How does a binder grip a helical surface where a small greasy patch is hemmed in by charges? Burying nonpolar side chains usually helps, but stripping water from a neighbouring charge is costly unless it finds a partner. That is the problem posed by this site on an EcoEI R protein C-terminal domain-containing protein from Photobacterium.

Target sequence: MNIILIARRLSRPCSTHGNDVILLSYLKTIKDELGVLAEEKKLSNLLKNEYENILNEIAGYEFMSEKERHLKFIGFGNRVESVVEQLINITT

The starting binder is a nanobody: DVQLQASGGGSVQAGGSLRLSCVASQNLSRITYMGWYRQVPGSQRERVALIAVNKPFYAGSVEGRFTISRDNAKNSIYLQMNNLKPEDSAVYYCRADYRRDYWGQGTQVTVSS

In silico complex, binder last:
């Protein structure tokens, strides 16, 4: 699945439109695909910290109400897209 | 694949404590999320606690009473359960999320009044 497309959809306020099933599916895909992108790469401390922050934030979704999830993840896609672009640009 | 072995369940009176353990077959530092879930017969499995990279999360019903922890040297996570209540009685399962979900065998916790 194309993680850039998912990140862009999360950047749009209406893309999930309060649909918790779609949001949770996107968060799981982001977590899994970021892990693949990062696995073989040496990350700067800044990039590593932001990557780990994203993972920690996604982990919290299971302990939020549907309303809290929707509010928490507004604008999240921009952060994901930025991390993906930095990971892709790292040469191995 | 990750294999998980849960243990530490048992019977205890209300107000008592138990410590659950879950041993993973792989180095925990590569596992993204690990956690504990519980299930009462006839109900859906519910989230109890989760530990991500370095941050724990708890269900509201157990916050302040339960503590999840991670010991990478022993490839284990733990759930310290204090001030147990009868409603905590369930089969407890550990979970590892490493690109897919892996589940341990359950361990029974029974809390009597």
């Amino acid at each position: 699945m194309n993680i850039i497309l998912i990140a862009r959809r999360l950047s749009r306020p209406c893309s999930t439109h309060g649909n918790d099933v779609i949001l949770l599916s996107y968060l799981k895909t982001i977590k899994d695909e970021l892990g693949v992108l990062a696995e073989e790469k040496k990350l700067s401390n800044l990039l590593k910290n932001e990557y780990e922050n994203i993972l920690n934030e996604i982990a919290g979704y299971e302990f939020m109400s549907e309303k809290e999830r929707h509010l928490k993840f507004i604008g999240f896609g921009n952060r994901v897209e930025s991390v993906v672009e930095q990971l892709i640009n790292i040469t191995t | 694949d990750v294999q998980l072995q849960a243990s530490g369940g048992g019977s205890v009176q209300a107000g008592g404590s138990l410590r659950l353990s879950c041993v993973a077959s792989q180095n925990l530092s590569r596992i993204t999320y690990m956690g504990w879930y519980r299930q009462v017969p006839g109900s859906q499995r519910e989230r109890v606690a989760l530990i991500a990279v370095n941050k724990p999360f708890y269900a509201g019903s157990v916050e302040g009473r339960f503590t999840i922890s991670r010991d990478n040297a022993k490839n284990s996570i733990y759930l310290q359960m204090n001030n147990l209540k009868p409603e905590d009685s369930a089969v407890y399962y550990c979970r590892a999320d490493y690109r897919r979900d892996y589940w341990g065998q359950g361990t029974q916790v029974t809390v009597s009044s």

Residues are numbered sequentially along each chain, not by an antibody scheme. All structures and outcomes here are computed, not measured, so real binding may differ.

## Mutant 1: Leu50Met

The binder's Leu50, in CDR2, rests against target Ala59 and Phe63. Is Leu50Met predicted to bind more strongly than the starting design?

Prediction: No, about equally. Methionine covers the same pair, plausibly one greasy side chain standing in for another. The starting design stays.

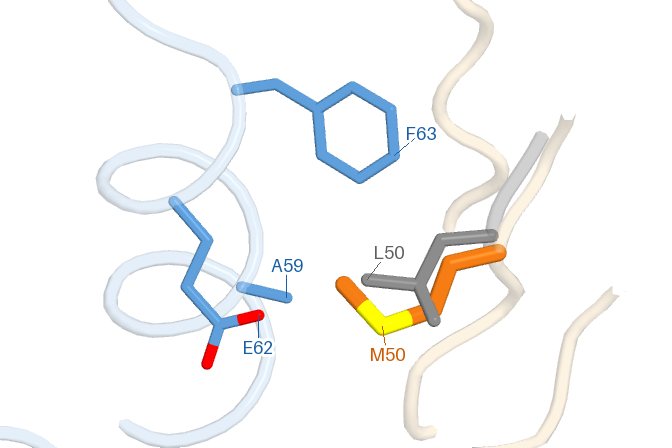
Leu50Met near target Ala59, Glu62 and Phe63, with the old side chain gray, the new one orange and target residues blue. Only one of the repeated predictions is pictured each time, with dashes for its possible hydrogen bonds; the description keeps to bonds found in a majority of the models.

## Mutant 2: Tyr33Glu

In CDR1, Tyr33 lies against target Lys31, Leu55 and Ala59, hydrogen bonding to the backbone of the last two. Would Tyr33Glu be expected to impair recognition?

Prediction: No, recognition holds steady, and the change is dropped. Glutamate gives up those contacts and sits near target Glu62, a like charge, but a new salt bridge to target Lys31 may compensate.

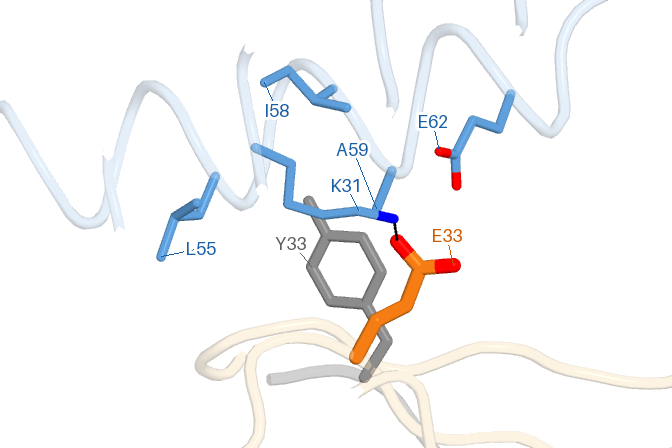
Tyr33Glu with target Lys31, Leu55, Ala59 and Glu62.

## Mutant 3: Arg95Lys

Arg95, in CDR3, only grazes target Glu62. Does Arg95Lys make a weaker binder in the model?

Prediction: Not weaker, just equivalent. Lysine finds no lasting contact, but there was probably little to lose. Arginine stays.

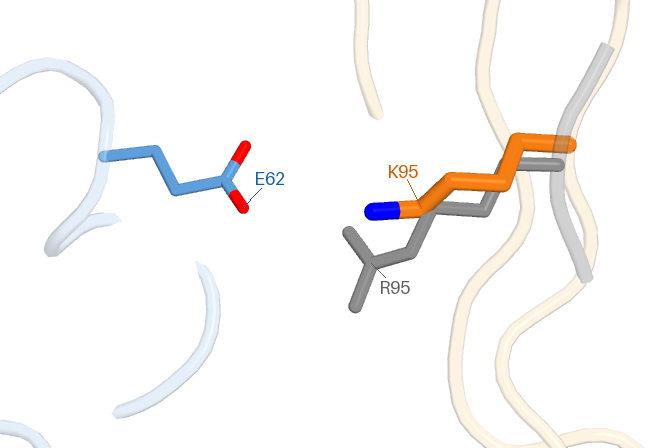
Arg95Lys beside target Glu62.

## Mutant 4: Tyr33Trp/Leu50Tyr/Tyr58Val

The binder's Tyr33 and Leu50 meet over target Ala59, while Tyr58 in CDR2 brushes target Phe63. Does predicted binding rise after Tyr33Trp/Leu50Tyr/Tyr58Val?

Prediction: No, it falls, and the model cannot place the binder reliably. Two enlarged side chains may crowd the helix, though no single change can be blamed.

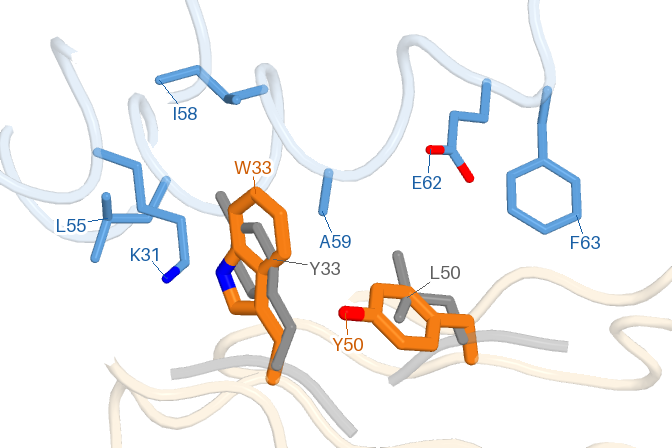
Tyr33Trp and Leu50Tyr with target Lys31, Leu55, Ala59 and Phe63.

## Mutant 5: Asn54His

Asn54, in CDR2, hydrogen bonds to target Asn56. Is Asn54His predicted to bind more strongly than the best design so far?

Prediction: No, about equally, so asparagine stays. Histidine hardly reaches target Asn56, and the binder's Val53 loses its backbone hydrogen bond there too. Neither bond seems essential.

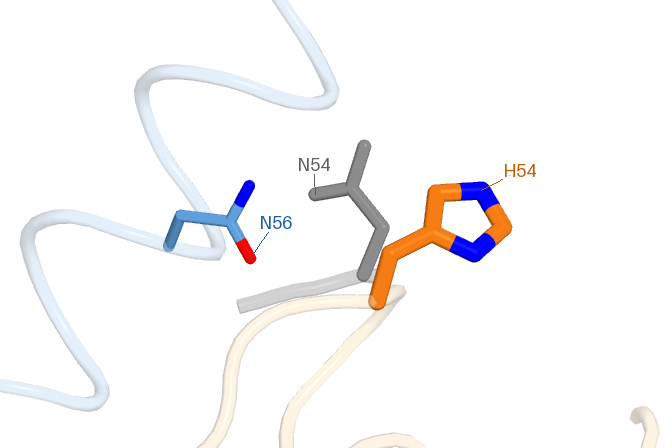
Asn54His beside target Asn56.

## Mutant 6: Val53Ala/Asn54Leu

Next to Asn54, the binder's Val53 leans on target Glu52 and Leu55. Would Val53Ala/Asn54Leu be expected to impair recognition?

Prediction: Yes, recognition suffers. Alanine keeps the Glu52 contact and the backbone bond to target Asn56 but misses Leu55, while the new leucine has no steady partner. Since histidine was tolerated at 54, lost packing at 53 is a reasonable but unproven suspect.

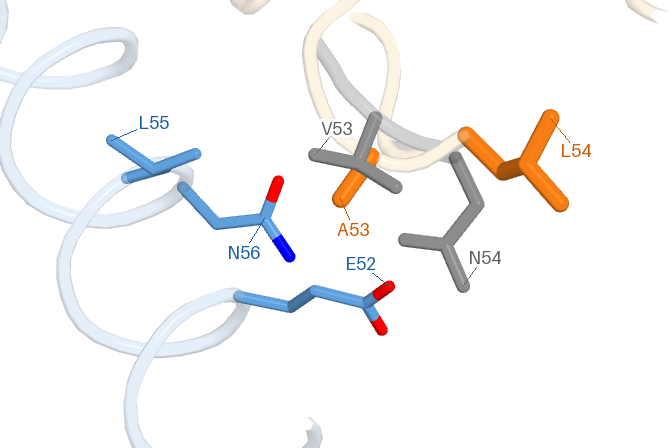
Val53Ala/Asn54Leu with target Glu52, Leu55 and Asn56.

## Mutant 7: Tyr33Ser/Phe57Asp

Phe57, in CDR2, covers target Ala59, Gly60 and Phe63, extending the patch held by the binder's Tyr33. Does Tyr33Ser/Phe57Asp make a weaker binder in the model?

Prediction: Yes, much weaker, with no trustworthy binding pose. Swapping both rings for small polar groups probably removes too much nonpolar contact, and aspartate is a poor match for the surface beneath position 57.

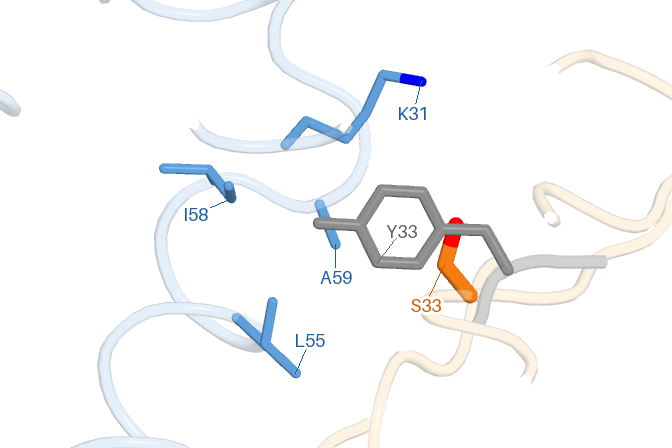
Tyr33Ser with target Lys31, Leu55, Ile58 and Ala59.

## Mutant 8: Ile31Tyr/Tyr33Phe

The binder's Ile31, in CDR1, makes no lasting contact, while Tyr33 both packs and hydrogen bonds against the target. Does predicted binding rise after Ile31Tyr/Tyr33Phe?

Prediction: Yes, it rises, making this the best design so far. Tyr31 reaches target Tyr51, Glu52 and Leu55, hydrogen bonding to Glu52. Phe33 gives up the hydroxyl's bonds but adds target Ile58 to its packing. Broader nonpolar contact is a likely reason, though the two changes cannot be separated.

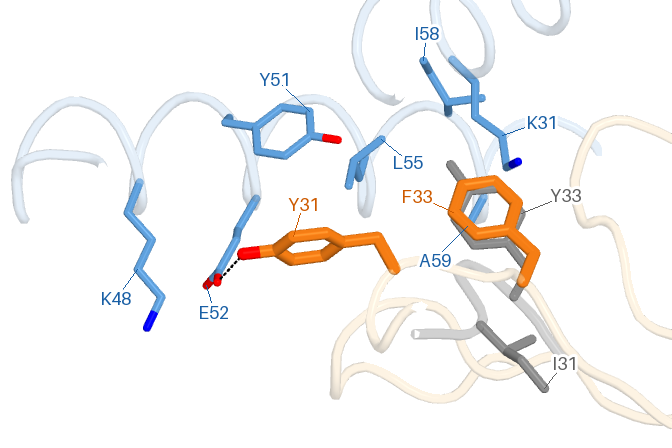
Ile31Tyr/Tyr33Phe with target Lys31, Tyr51, Glu52, Leu55, Ile58 and Ala59.

## Mutant 9: Tyr31Leu/Phe33Tyr/Tyr58Phe

The binder's Tyr31 and Phe33 now share target Leu55, and Tyr58 still skims target Phe63. Is Tyr31Leu/Phe33Tyr/Tyr58Phe predicted to bind more strongly than the best design so far?

Prediction: No, more weakly. Leu31 keeps target Tyr51 and Leu55 but loses Glu52. Tyr33 regains a bond to the target backbone but loses Ile58, and Phe58 remains peripheral. Undoing the recent CDR1 gains may explain the drop.

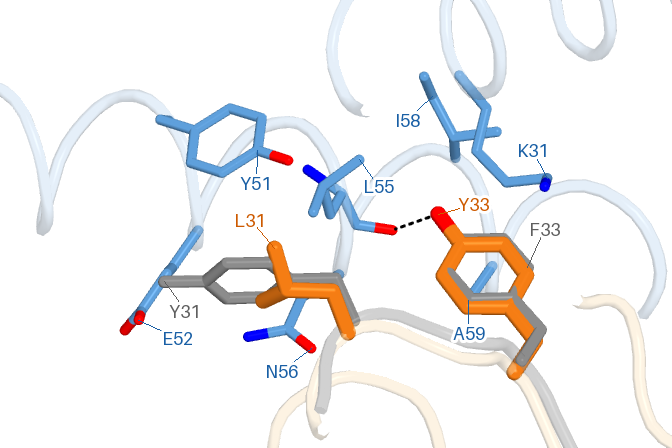
Tyr31Leu and Phe33Tyr with target Tyr51, Glu52, Leu55, Ile58 and Ala59.

## Mutant 10: Arg100Gln

Arg100, in CDR3, makes glancing contact with target Lys28. Would Arg100Gln be expected to impair recognition?

Prediction: No, recognition is steady. Glutamine is just as marginal, suggesting that charge matters little here. Arginine stays.

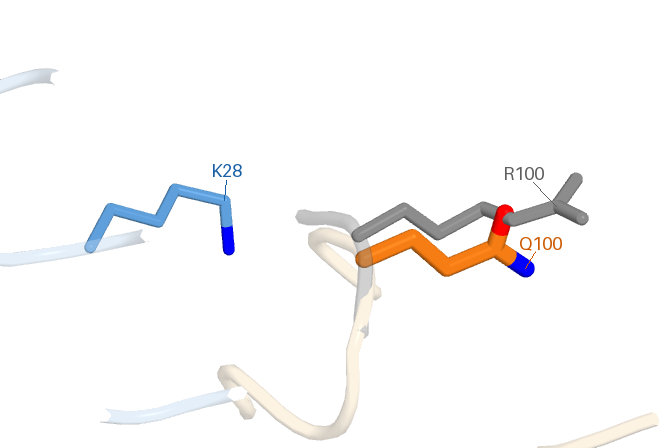
Arg100Gln beside target Lys28.

## Mutant 11: Leu50Arg

The binder's Leu50 still sits on target Ala59 and Phe63, close to Glu62. Does Leu50Arg make a weaker binder in the model?

Prediction: Stronger, in fact, and it becomes the best design so far. Arginine keeps both packing contacts, hydrogen bonds to the Ala59 backbone and forms a salt bridge with Glu62. Its stem apparently does leucine's job while its tip adds bonds that methionine could not. The gain comes even though the binder's Asp97 loses its bridge to target Lys31.

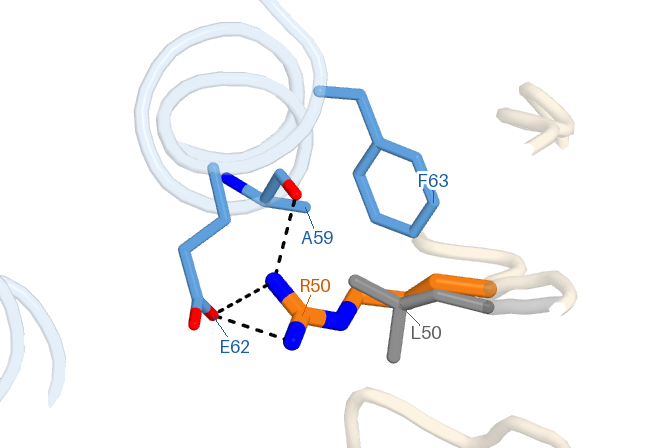
Leu50Arg with target Ala59, Glu62 and Phe63.

## Mutant 12: Ser29Pro/Tyr58Leu/Tyr98Leu

Ser29 in CDR1 has no steady partner, Tyr58 grazes target Phe63, and Tyr98 in CDR3 grazes target Lys31. Does predicted binding rise after Ser29Pro/Tyr58Leu/Tyr98Leu?

Prediction: Yes, it rises, and all three changes carry forward. The new residues touch the target only lightly: Pro29 at Glu39, Leu58 at Phe63, and Leu98 at Lys28, Lys31 and Asp32. Meanwhile the binder's Tyr31 moves from target Tyr51 onto Asp32 and Gly35, and Asp97 recovers its bridge to target Lys31. The loops may settle better, though which change is responsible is unclear.

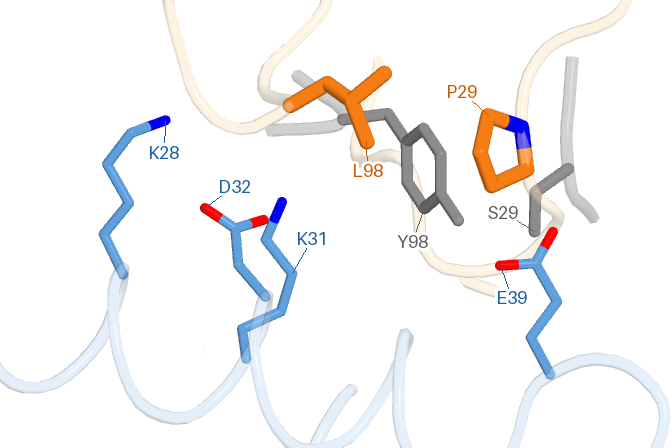
Ser29Pro and Tyr98Leu with target Lys28, Lys31, Asp32 and Glu39.

## Mutant 13: Tyr31His

The binder's Tyr31 now lies on target Asp32 and Gly35. Is Tyr31His predicted to bind more strongly than the best design so far?

Prediction: No, about equally, so tyrosine stays. Histidine rests on target Lys31 and Gly35. Glycine leaves the helix surface open, which may suit either flat ring.

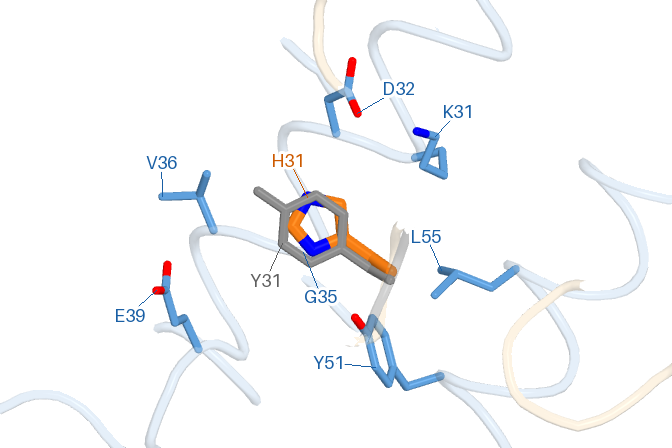
Tyr31His with target Lys31, Asp32 and Gly35.

## Mutant 14: Phe33Met/Leu58Glu

The binder's Phe33 nestles among target Lys31, Leu55, Ile58 and Ala59, while Leu58 skims target Phe63. Would Phe33Met/Leu58Glu be expected to impair recognition?

Prediction: Yes, it is impaired. Both new residues keep the same partners, so the contacts offer no explanation. Methionine's flexibility, or an added acid facing an already acidic helix, could be the cost.

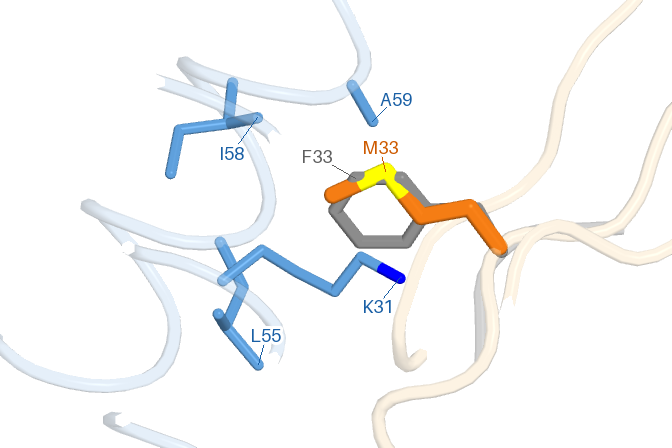
Phe33Met with target Lys31, Leu55, Ile58 and Ala59.

## Mutant 15: Asp101Asn

Asp101, in CDR3, forms a salt bridge with target Lys28. Does Asp101Asn make a weaker binder in the model?

Prediction: Not weaker, just equivalent, and aspartate stays. Asparagine and the binder's Leu98 backbone both hydrogen bond to Lys28. The binder's Asp97 loses its salt bridges but also its awkward closeness to target Asp32, so gains and losses may cancel.

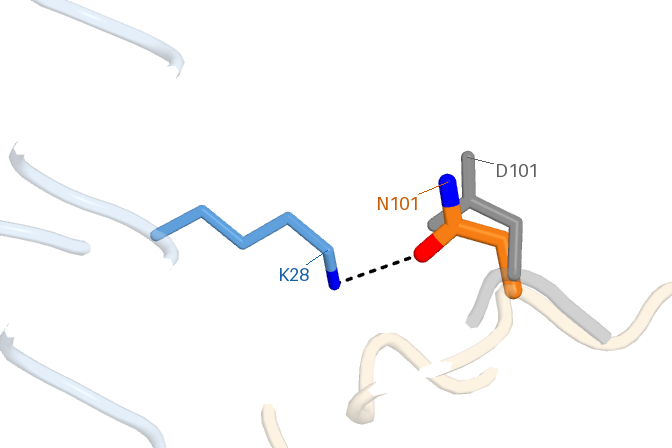
Asp101Asn beside target Lys28.

## Mutant 16: Tyr31Ile/Phe57Tyr

The binder's Tyr31 covers target Asp32 and Gly35, and Phe57 spans target Asn56, Ala59, Gly60 and Phe63. Does predicted binding rise after Tyr31Ile/Phe57Tyr?

Prediction: No, it falls. Tyr57 keeps its packing and adds a bond to the target's Asn56 backbone. Ile31 shifts to target Lys31 and Leu55, while CDR3 loses bonds to target Lys31 and Asp32. Losing the ring at 31 is a plausible cause, but it is not tested alone.

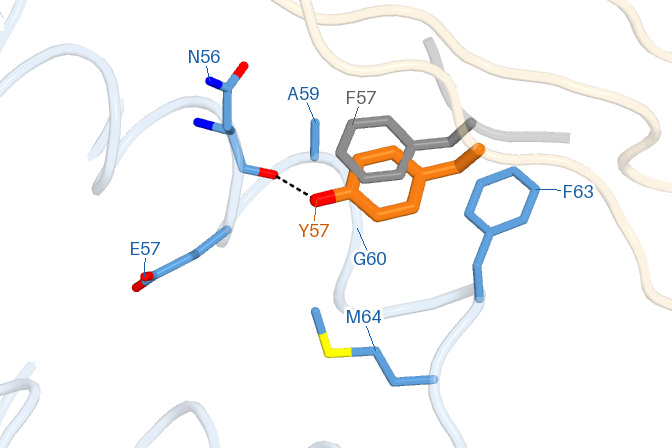
Phe57Tyr with target Asn56, Ala59, Gly60 and Phe63.

## What this target wants

The best design overall is mutant 12, which carries Ser29Pro/Ile31Tyr/Tyr33Phe/Leu50Arg/Tyr58Leu/Tyr98Leu. It is predicted to bind far better than the start, with a confidently modelled interface.

Final sequence: DVQLQASGGGSVQAGGSLRLSCVASQNLPRYTFMGWYRQVPGSQRERVARIAVNKPFLAGSVEGRFTISRDNAKNSIYLQMNNLKPEDSAVYYCRADLRRDYWGQGTQVTVSS

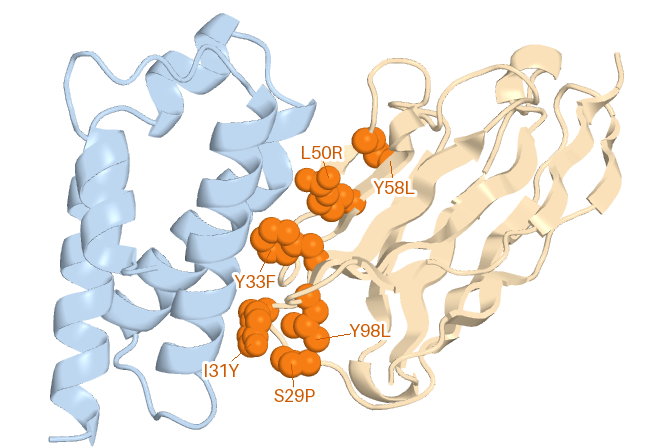
The final complex, with the target pale blue, the binder pale orange and side chains that differ from the start as orange spheres.

The predictions favor nonpolar cover over the target's Leu55, Ile58, Ala59, Gly60 and Phe63, supplied by the binder's Phe33, Val53 and Phe57. They also favor a ring at binder position 31, tyrosine or histidine, lying over target Gly35.

Around that patch, they favor complementary charges. The clearest case is binder Arg50, which both packs and joins framework Arg47 in pairing with target Glu62. The binder's Asp97 and Asp101 serve target Lys28 and Lys31, although neutral asparagine does about as well at 101. Binder positions 54, 95 and 100 tolerate the single polar swaps tried.

Because the losing changes come in combinations, the warnings do too. The predictions argue against bulkier rings at both 33 and 50, small polar residues at both 33 and 57, trimming Val53 while making 54 greasy, and pairing methionine at 33 with an acid at 58. Both mutants that replace the ring at 31 with a branched aliphatic side chain also fare worse.